Researcher: The target is a thioredoxin family protein from Alphaproteobacteria: MLKRRSVIAAGLSLAAAPVLARTAAAQGATKGTKPILIFAGDETSEACKVWRTQWEPLFKQAPVFQKVDYRVVFPKTPALLLKPASWPSDLRWVLDAFLMSQVGVEQGAETPRFFLVQNGQITFTAVGNNAWRDVMWPTLLDVTNSQP

The starting design is a 93-residue minibinder: SEERRRELLEAIAETLERRRSFARQHEDSLREYERMAARVEALAAAAGGGADDAEVERAERRLATRGNRIRNNEELNTNIISNRMALLLLELA

Backbone model:
Amino acid sequence: MLKRRSVIAAGLSLAAAPVLARTAAAQGATKGTKPILIFAGDETSEACKVWRTQWEPLFKQAPVFQKVDYRVVFPKTPALLLKPASWPSDLRWVLDAFLMSQVGVEQGAETPRFFLVQNGQITFTAVGNNAWRDVMWPTLLDVTNSQP
Amino acid sequence: SEERRRELLEAIAETLERRRSFARQHEDSLREYERMAARVEALAAAAGGGADDAEVERAERRLATRGNRIRNNEELNTNIISNRMALLLLELA
């Protein structure tokens, strides 16, 4: 690891203090807000079935589970997963942000898909059982300062 | 309409504020990453007796996980912000 990012080039950040007073009440300016983990999948997906039978129980039994707000979006079909009506109203902004991140990227909604939300922002995503095991799970341990 | 134009300008301002907030958050993450890397390097140097190779390996994996998260977070949010700005500006025009 020798990656060094130039802060000057990446972000000429001006003071951000005044903008969020109105939105703080709406977006989790609340102290101690847990990270949100969203499992997004559909009932037709065999990969989602695998995750829900093999990995979800282990996640729910681990100490880290108490440190995250676990949310599930699980409609009947993959097409419905891309519809705002399938998402709880408080998570529709996540779908919007995800779709925005996919502008110009080919392909549909591969599942299982996982979103990590911290401080009103999607901070990490993963797709598939291998990505759950190899990157999302270690990421959850890292953001919660937990051990396996 | 004038109401729609006002909505677009407010959305642009919000998007610019999200960009500024993300830049500060990213800078903080890079500083913490650098501190973690220094601690891992020190741990590896102190483990020259060979007994703590597993501890060094675990610390190196945690550092790699943090770096992967920081890189992916930057890519994701840069895409969200720039794509949203482009679409707002297109509609405003």
């Amino acid at each position: 690891m020798l990656k060094r990012r130039s802060v000057i080039a990446a972000g000429l950040s001006l003071a951000a203090a005044p903008v969020l007073a109105r939105t703080a009440a709406a977006q989790g300016a609340t102290k101690g807000t847990k990270p949100i983990l969203i499992f997004a999948g559909d009932e037709t997906s065999e990969a989602c079935k695998v995750w829900r039978t093999q990995w979800e129980p282990l996640f729910k039994q681990a100490p880290v589970f108490q440190k995250v707000d676990y949310r599930v979006v699980f409609p009947k079909t993959p097409a419905l997963l891309l519809k705002p009506a399938s998402w709880p109203s408080d998570l529709r902004w996540v779908l919007d942000a995800f779709l925005m991140s996919q502008v110009g990227v080919e392909q549909g909604a591969e599942t299982p898909r996982f979103f990590l939300v911290q401080n009103g922002q999607i901070t990490f995503t993963a797709v598939g059982n291998n990505a759950w095991r190899d990157v999302m799970w270690p990421t959850l341990l890292d953001v919660t300062n937990s051990q396996p | 309409s004038e109401e729609r134009r006002r909505e677009l300008l407010e959305a642009i301002a919000e998007t610019l504020e999200r960009r500024r907030s993300f830049a500060r958050q990213h800078e903080d993450s890079l500083r913490e990453y650098e501190r973690m890397a220094a601690r891992v390097e020190a741990l590896a140097a102190a483990a020259g007796g060979g007994a703590d190779d597993a501890e060094v390996e675990r610390a190196e994996r945690r550092l790699a996980t943090r770096g992967n998260r920081i890189r992916n977070n930057e890519e994701l949010n840069t895409n969200i912000i720039s794509n949203r700005m482009a679409l707002l500006l297109l509609e405003l025009a």

How does it sit on the target?

Modeller: All structures and binding effects here are computed, and only experiments could confirm them. The binder leans mainly on its second helix. Its Arg66 and Arg69 form salt bridges with target Asp142, while its Asn72, Asn73, Leu76 and Asn77 follow the target strand from Ile122 to Phe124. Further along, its Ile80, Asn83, Arg84 and Leu87 gather around target Met100. From the first helix, Gln25 hydrogen-bonds to target Gln121.

Researcher: With that as the baseline, what does N72W/R84M do?

Modeller: Predicted affinity decreases sharply. In the baseline, Asn72 rests against target Phe124 and Arg84 pairs with target Asp96, but the mutant has no reliable placement. Tryptophan may crowd the strand, and methionine cannot form a salt bridge; either could be responsible.

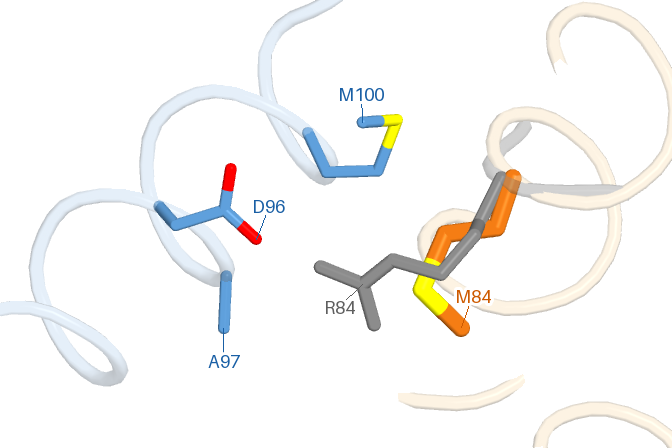
R84M is overlaid on the baseline pose near target Asp96 and Met100, with the old side chain gray, the new one orange and target residues blue. Throughout, dashed lines are the polar contacts of just the one model drawn; only those that persist from model to model count as bonds in the text.

Researcher: What about Y33F/R66F?

Modeller: It is expected to hurt badly, leaving the binding mode uncertain. Binder Tyr33, in the first helix, has no lasting contact, whereas Arg66 pairs with target Asp142. Losing that charge pair is a plausible cause, though the mutations are not separated.

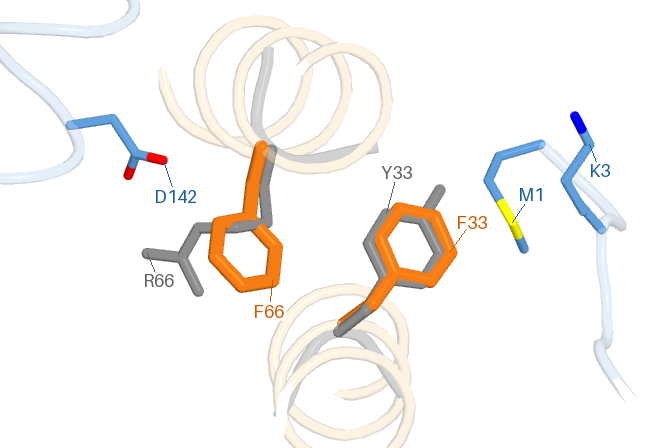
Y33F/R66F is shown with target Met1, Lys3 and Asp142.

Researcher: And R18L/I80R?

Modeller: Predicted binding is much weaker, with no dependable pose. Binder Arg18 only grazes target Gln27, but Ile80 nestles against target Ala97, Met100 and Ser101. A long, charged side chain probably suits that largely nonpolar patch poorly.

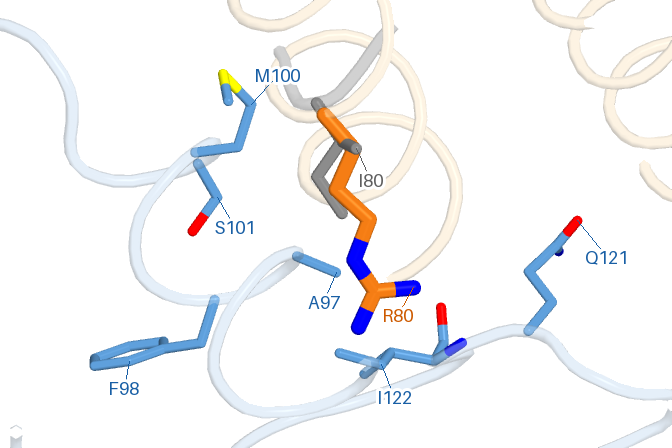
I80R is shown with target Ala97, Met100 and Ser101.

Researcher: How does E14R/R69K fare?

Modeller: Predicted affinity decreases steeply, and the docking becomes uncertain. Binder Glu14 has no regular partner, while Arg69 lies across target Thr139 and Val143 and pairs with Asp142. Lysine keeps the charge but lacks arginine's flat tip, which may matter, as may the charge reversal at 14.

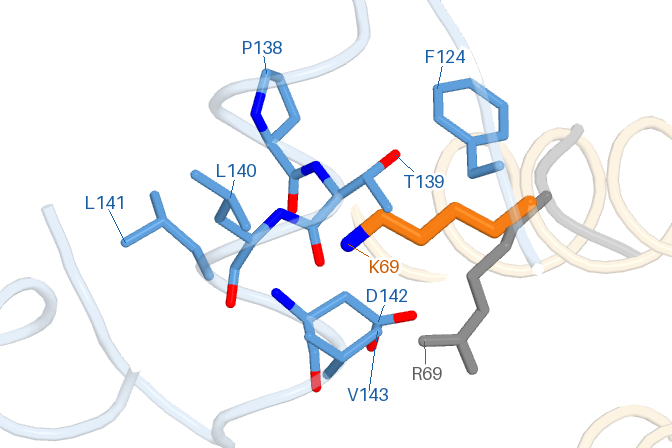
R69K appears beside target Thr139, Asp142 and Val143.

Researcher: What happens with E17R?

Modeller: This mutation is expected to hurt greatly. Glu17, in the binder's first helix, holds no steady contact, yet the mutant cannot be placed reliably. The contacts do not explain this.

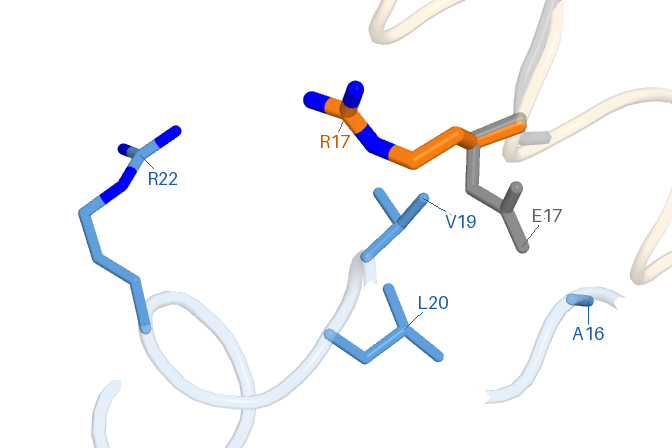
E17R appears near target Val19, Leu20 and Arg22.

Researcher: And E17D?

Modeller: Predicted binding is essentially unchanged. The pose shifts, but neither acid engages the target consistently. Set beside the arginine result, this suggests that keeping the negative charge matters more than exact length.

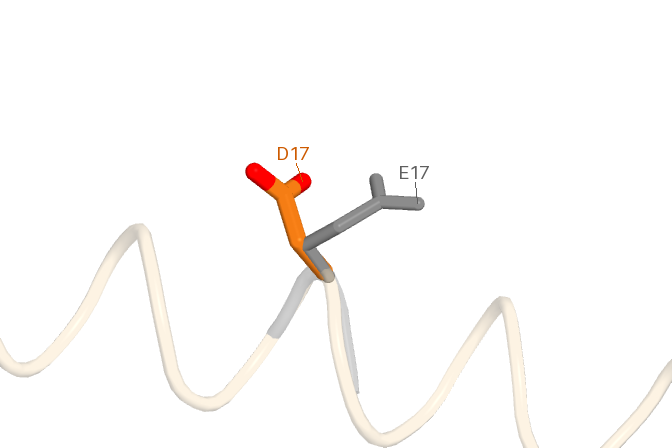
E17D is shown with no target residue close enough to draw.

Researcher: What does E34W do?

Modeller: Predicted affinity decreases markedly. Binder Glu34, also in the first helix, has no stable partner, so no lost contact explains why tryptophan leaves the pose unresolved.

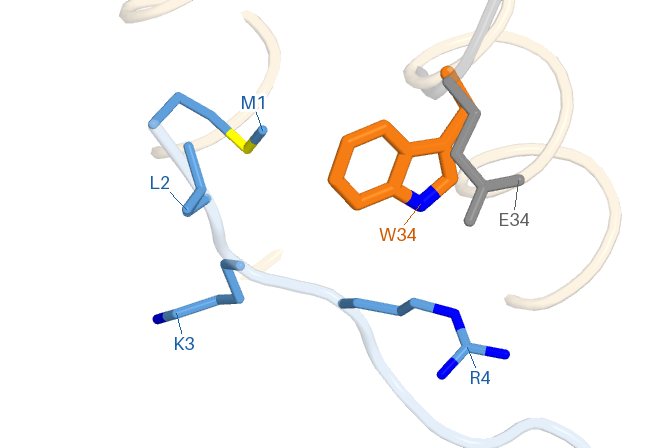
E34W is shown near target Met1, Leu2, Lys3 and Arg4.

Researcher: How about N72Q/L76I?

Modeller: Predicted affinity increases greatly, and this mutant becomes the baseline. In a shifted pose, binder Gln72 keeps the contact with target Phe124, reaches Thr125 and hydrogen-bonds to its backbone. Binder Ile76 touches target Phe124 as well as Ile122, leucine's old partner. Glutamine's extra length and isoleucine's branching near the backbone may fit the strand better, but neither can be credited alone.

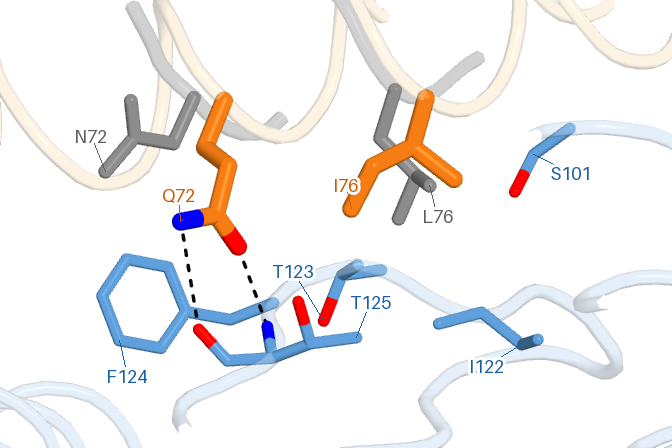
N72Q/L76I is shown with target Ile122, Phe124 and Thr125.

Researcher: What comes of D28A/E75R?

Modeller: Predicted binding is stronger, so both mutations join the baseline. Neither binder position holds a steady contact before or after. As the pose adjusts, binder Arg66 gains packing against target Asp142, while Gln72 loses its packing against target Thr125. That trade does not clearly explain the gain.

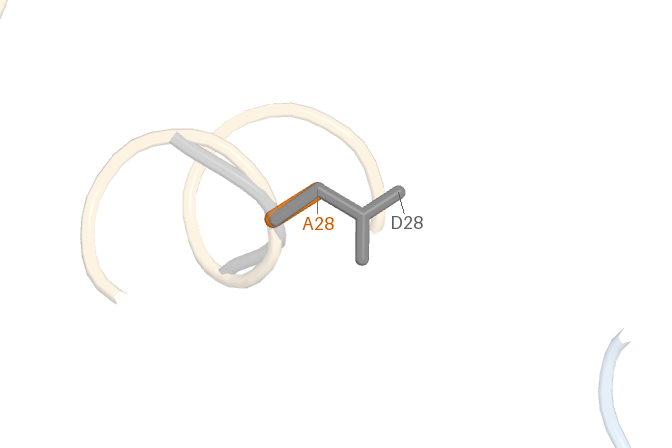
D28A is shown with no target residue near enough to draw.

Researcher: And N79G/L87R?

Modeller: The pair is expected to hurt severely, with no trustworthy pose remaining. Binder Asn79 sits against target Ser101, and Leu87 brushes target Met100. Glycine removes a side chain and may loosen the second helix, although the added arginine could also contribute.

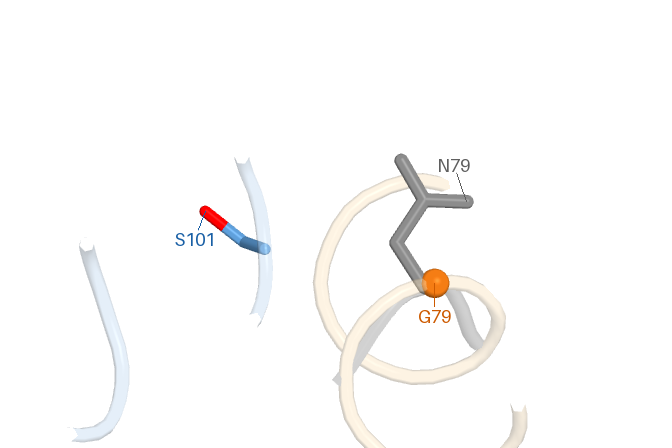
N79G appears beside target Ser101.

Researcher: What about R18W/E34P?

Modeller: Predicted binding is far weaker, and the placement is uncertain. In this baseline, Arg18 has no persistent contact and Glu34 only skims target Lys3. Proline could disrupt the first helix, but tryptophan at 34 also fares poorly, so helix breaking may not be the whole explanation.

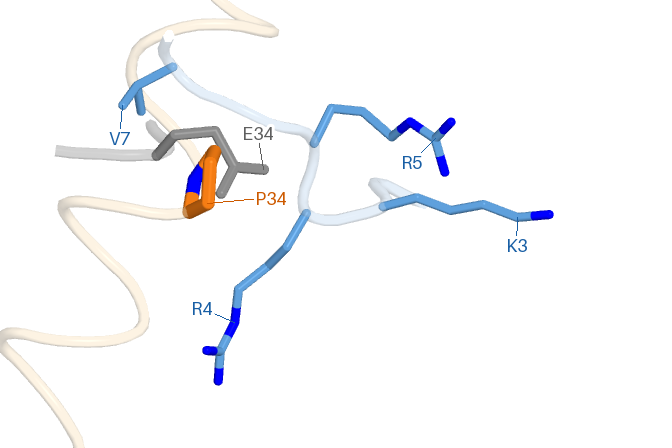
E34P is shown near target Lys3, Arg4 and Arg5.

Researcher: How does E34D fare?

Modeller: Predicted affinity decreases sharply, with no settled pose despite the conserved charge. All three replacements of binder Glu34 accompany large losses, which its faint contact with target Lys3 hardly explains.

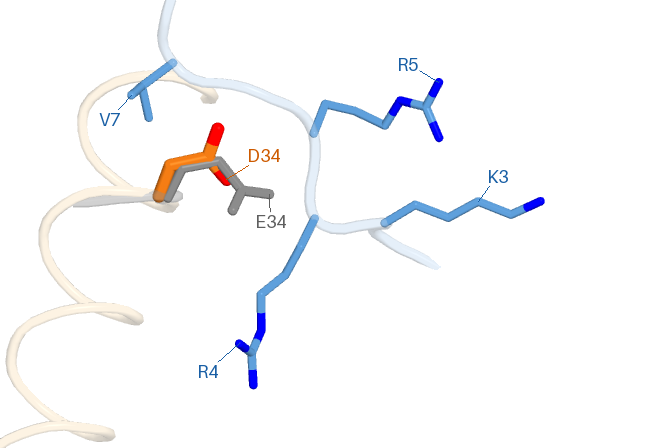
E34D is shown near target Lys3, Arg4 and Arg5.

Researcher: What does R66F/I76F do?

Modeller: It is expected to hurt a great deal, and no reliable pose emerges. The binder gives up Arg66's salt bridge to target Asp142, and a ring may be too bulky where Ile76 fits against target Ile122 and Phe124. Both mutants containing R66F fare poorly, but neither isolates it.

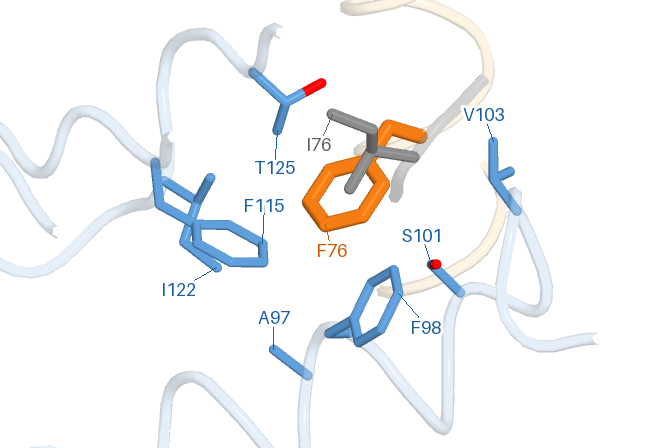
I76F is shown with target Ser101, Val103 and Ile122.

Researcher: And E41R/R69V?

Modeller: Predicted binding is much weaker, without a clear docking position. Binder Glu41 has no consistent contact. Valine at 69 cannot pair with target Asp142 and is probably too short to cover Thr139 and Val143 as arginine does, though E41R may share the blame.

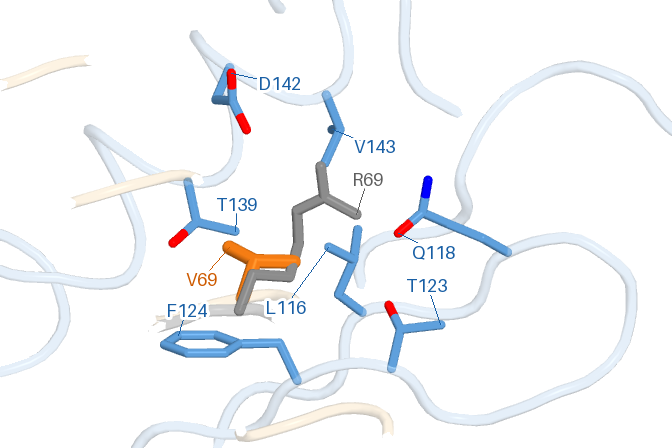
R69V appears beside target Thr139, Asp142 and Val143.

Researcher: What happens with F22D/I76K?

Modeller: Predicted affinity decreases heavily, and the pose is undefined. Binder Phe22 only lightly meets target Gln121, whereas Ile76 lies against target Ile122 and Phe124. Lysine would bring charge to those hydrophobic side chains, a likely cost, and aspartate might separately unsettle the first helix.

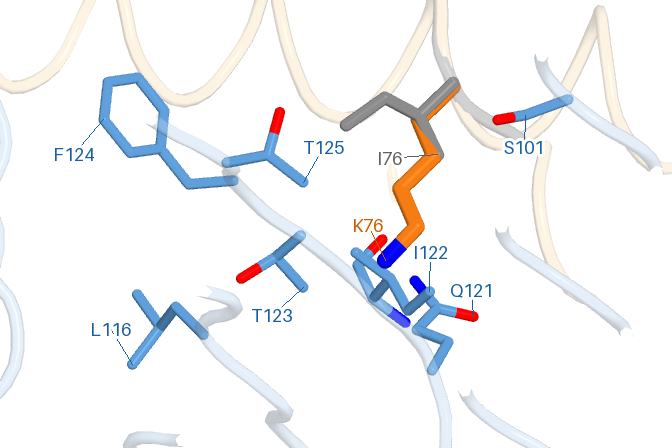
I76K is shown with target Ile122, Thr123 and Phe124.

Researcher: How about R69Y?

Modeller: It is expected to help, and it enters the baseline. Binder Tyr69 gives up the salt bridge to target Asp142 but still covers Thr139 and Val143, adds packing against Thr123 and Phe124, and hydrogen-bonds to Gln118. The pose shifts: binder Arg62 now engages target Asp142 and Asn145, Ile76 reaches target Ser101, and Arg66 loses its packing on target Asp142. Tyrosine and arginine both offer reach and a flat surface, which may be what lysine and valine miss.

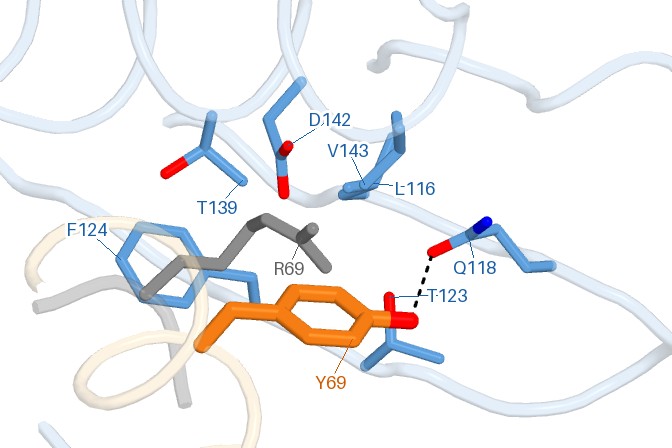
R69Y is shown with target Gln118, Phe124, Thr139 and Val143.

Researcher: And L30V/R62Q?

Modeller: Predicted binding is far weaker, and the binder sits differently. Its position 30 makes no steady contact either way. Its Gln62 keeps neither arginine's salt bridge to target Asp142 nor the hydrogen bond to Asn145. That loss is the likelier cause, though L30V cannot be excluded.

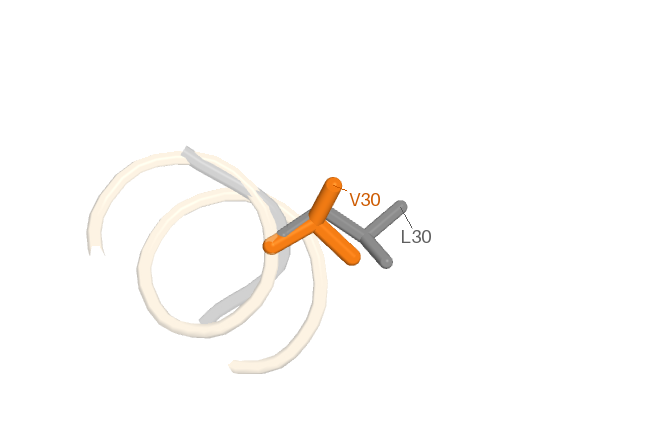
L30V is shown with no target residue close enough to draw.

Researcher: Which design comes out best overall?

Modeller: The one carrying D28A/R69Y/N72Q/E75R/L76I, with a confidently modelled interface and much stronger predicted binding than the start: SEERRRELLEAIAETLERRRSFARQHEASLREYERMAARVEALAAAAGGGADDAEVERAERRLATRGNYIRQNERINTNIISNRMALLLLELA

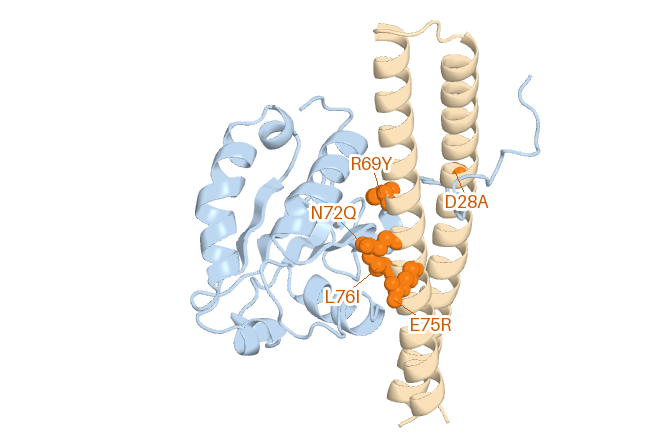
The final complex has the target in pale blue, the binder in pale orange and the side chains that differ from the start as orange spheres.

Researcher: What does this target want from a binder?

Modeller: The predictions favor a helix spanning three patches. At target Asp142, they favor positive partners, binder Arg62 and Arg66. Along the target strand from Ile122 to Thr125, they favor a hydrogen-bonding aromatic at binder position 69, a branched hydrophobic residue at 76, and amides at 72 and 77 that bond to the backbone. Around target Met100 and Ser101, binder Ile80 supplies nonpolar packing, while Asn79 and Asn83 bond to the backbone. In the final model, binder Arg75 also rests on target Val103, and Gln25 still bonds to target Gln121.

The predictions argue against charge at binder positions 76 or 80, bulky rings at 66, 72 or 76, and glycine at 79, though all of that comes from paired mutations. They also favor keeping Glu34 and an acid at 17, so a binder residue with little contact is not necessarily free to change.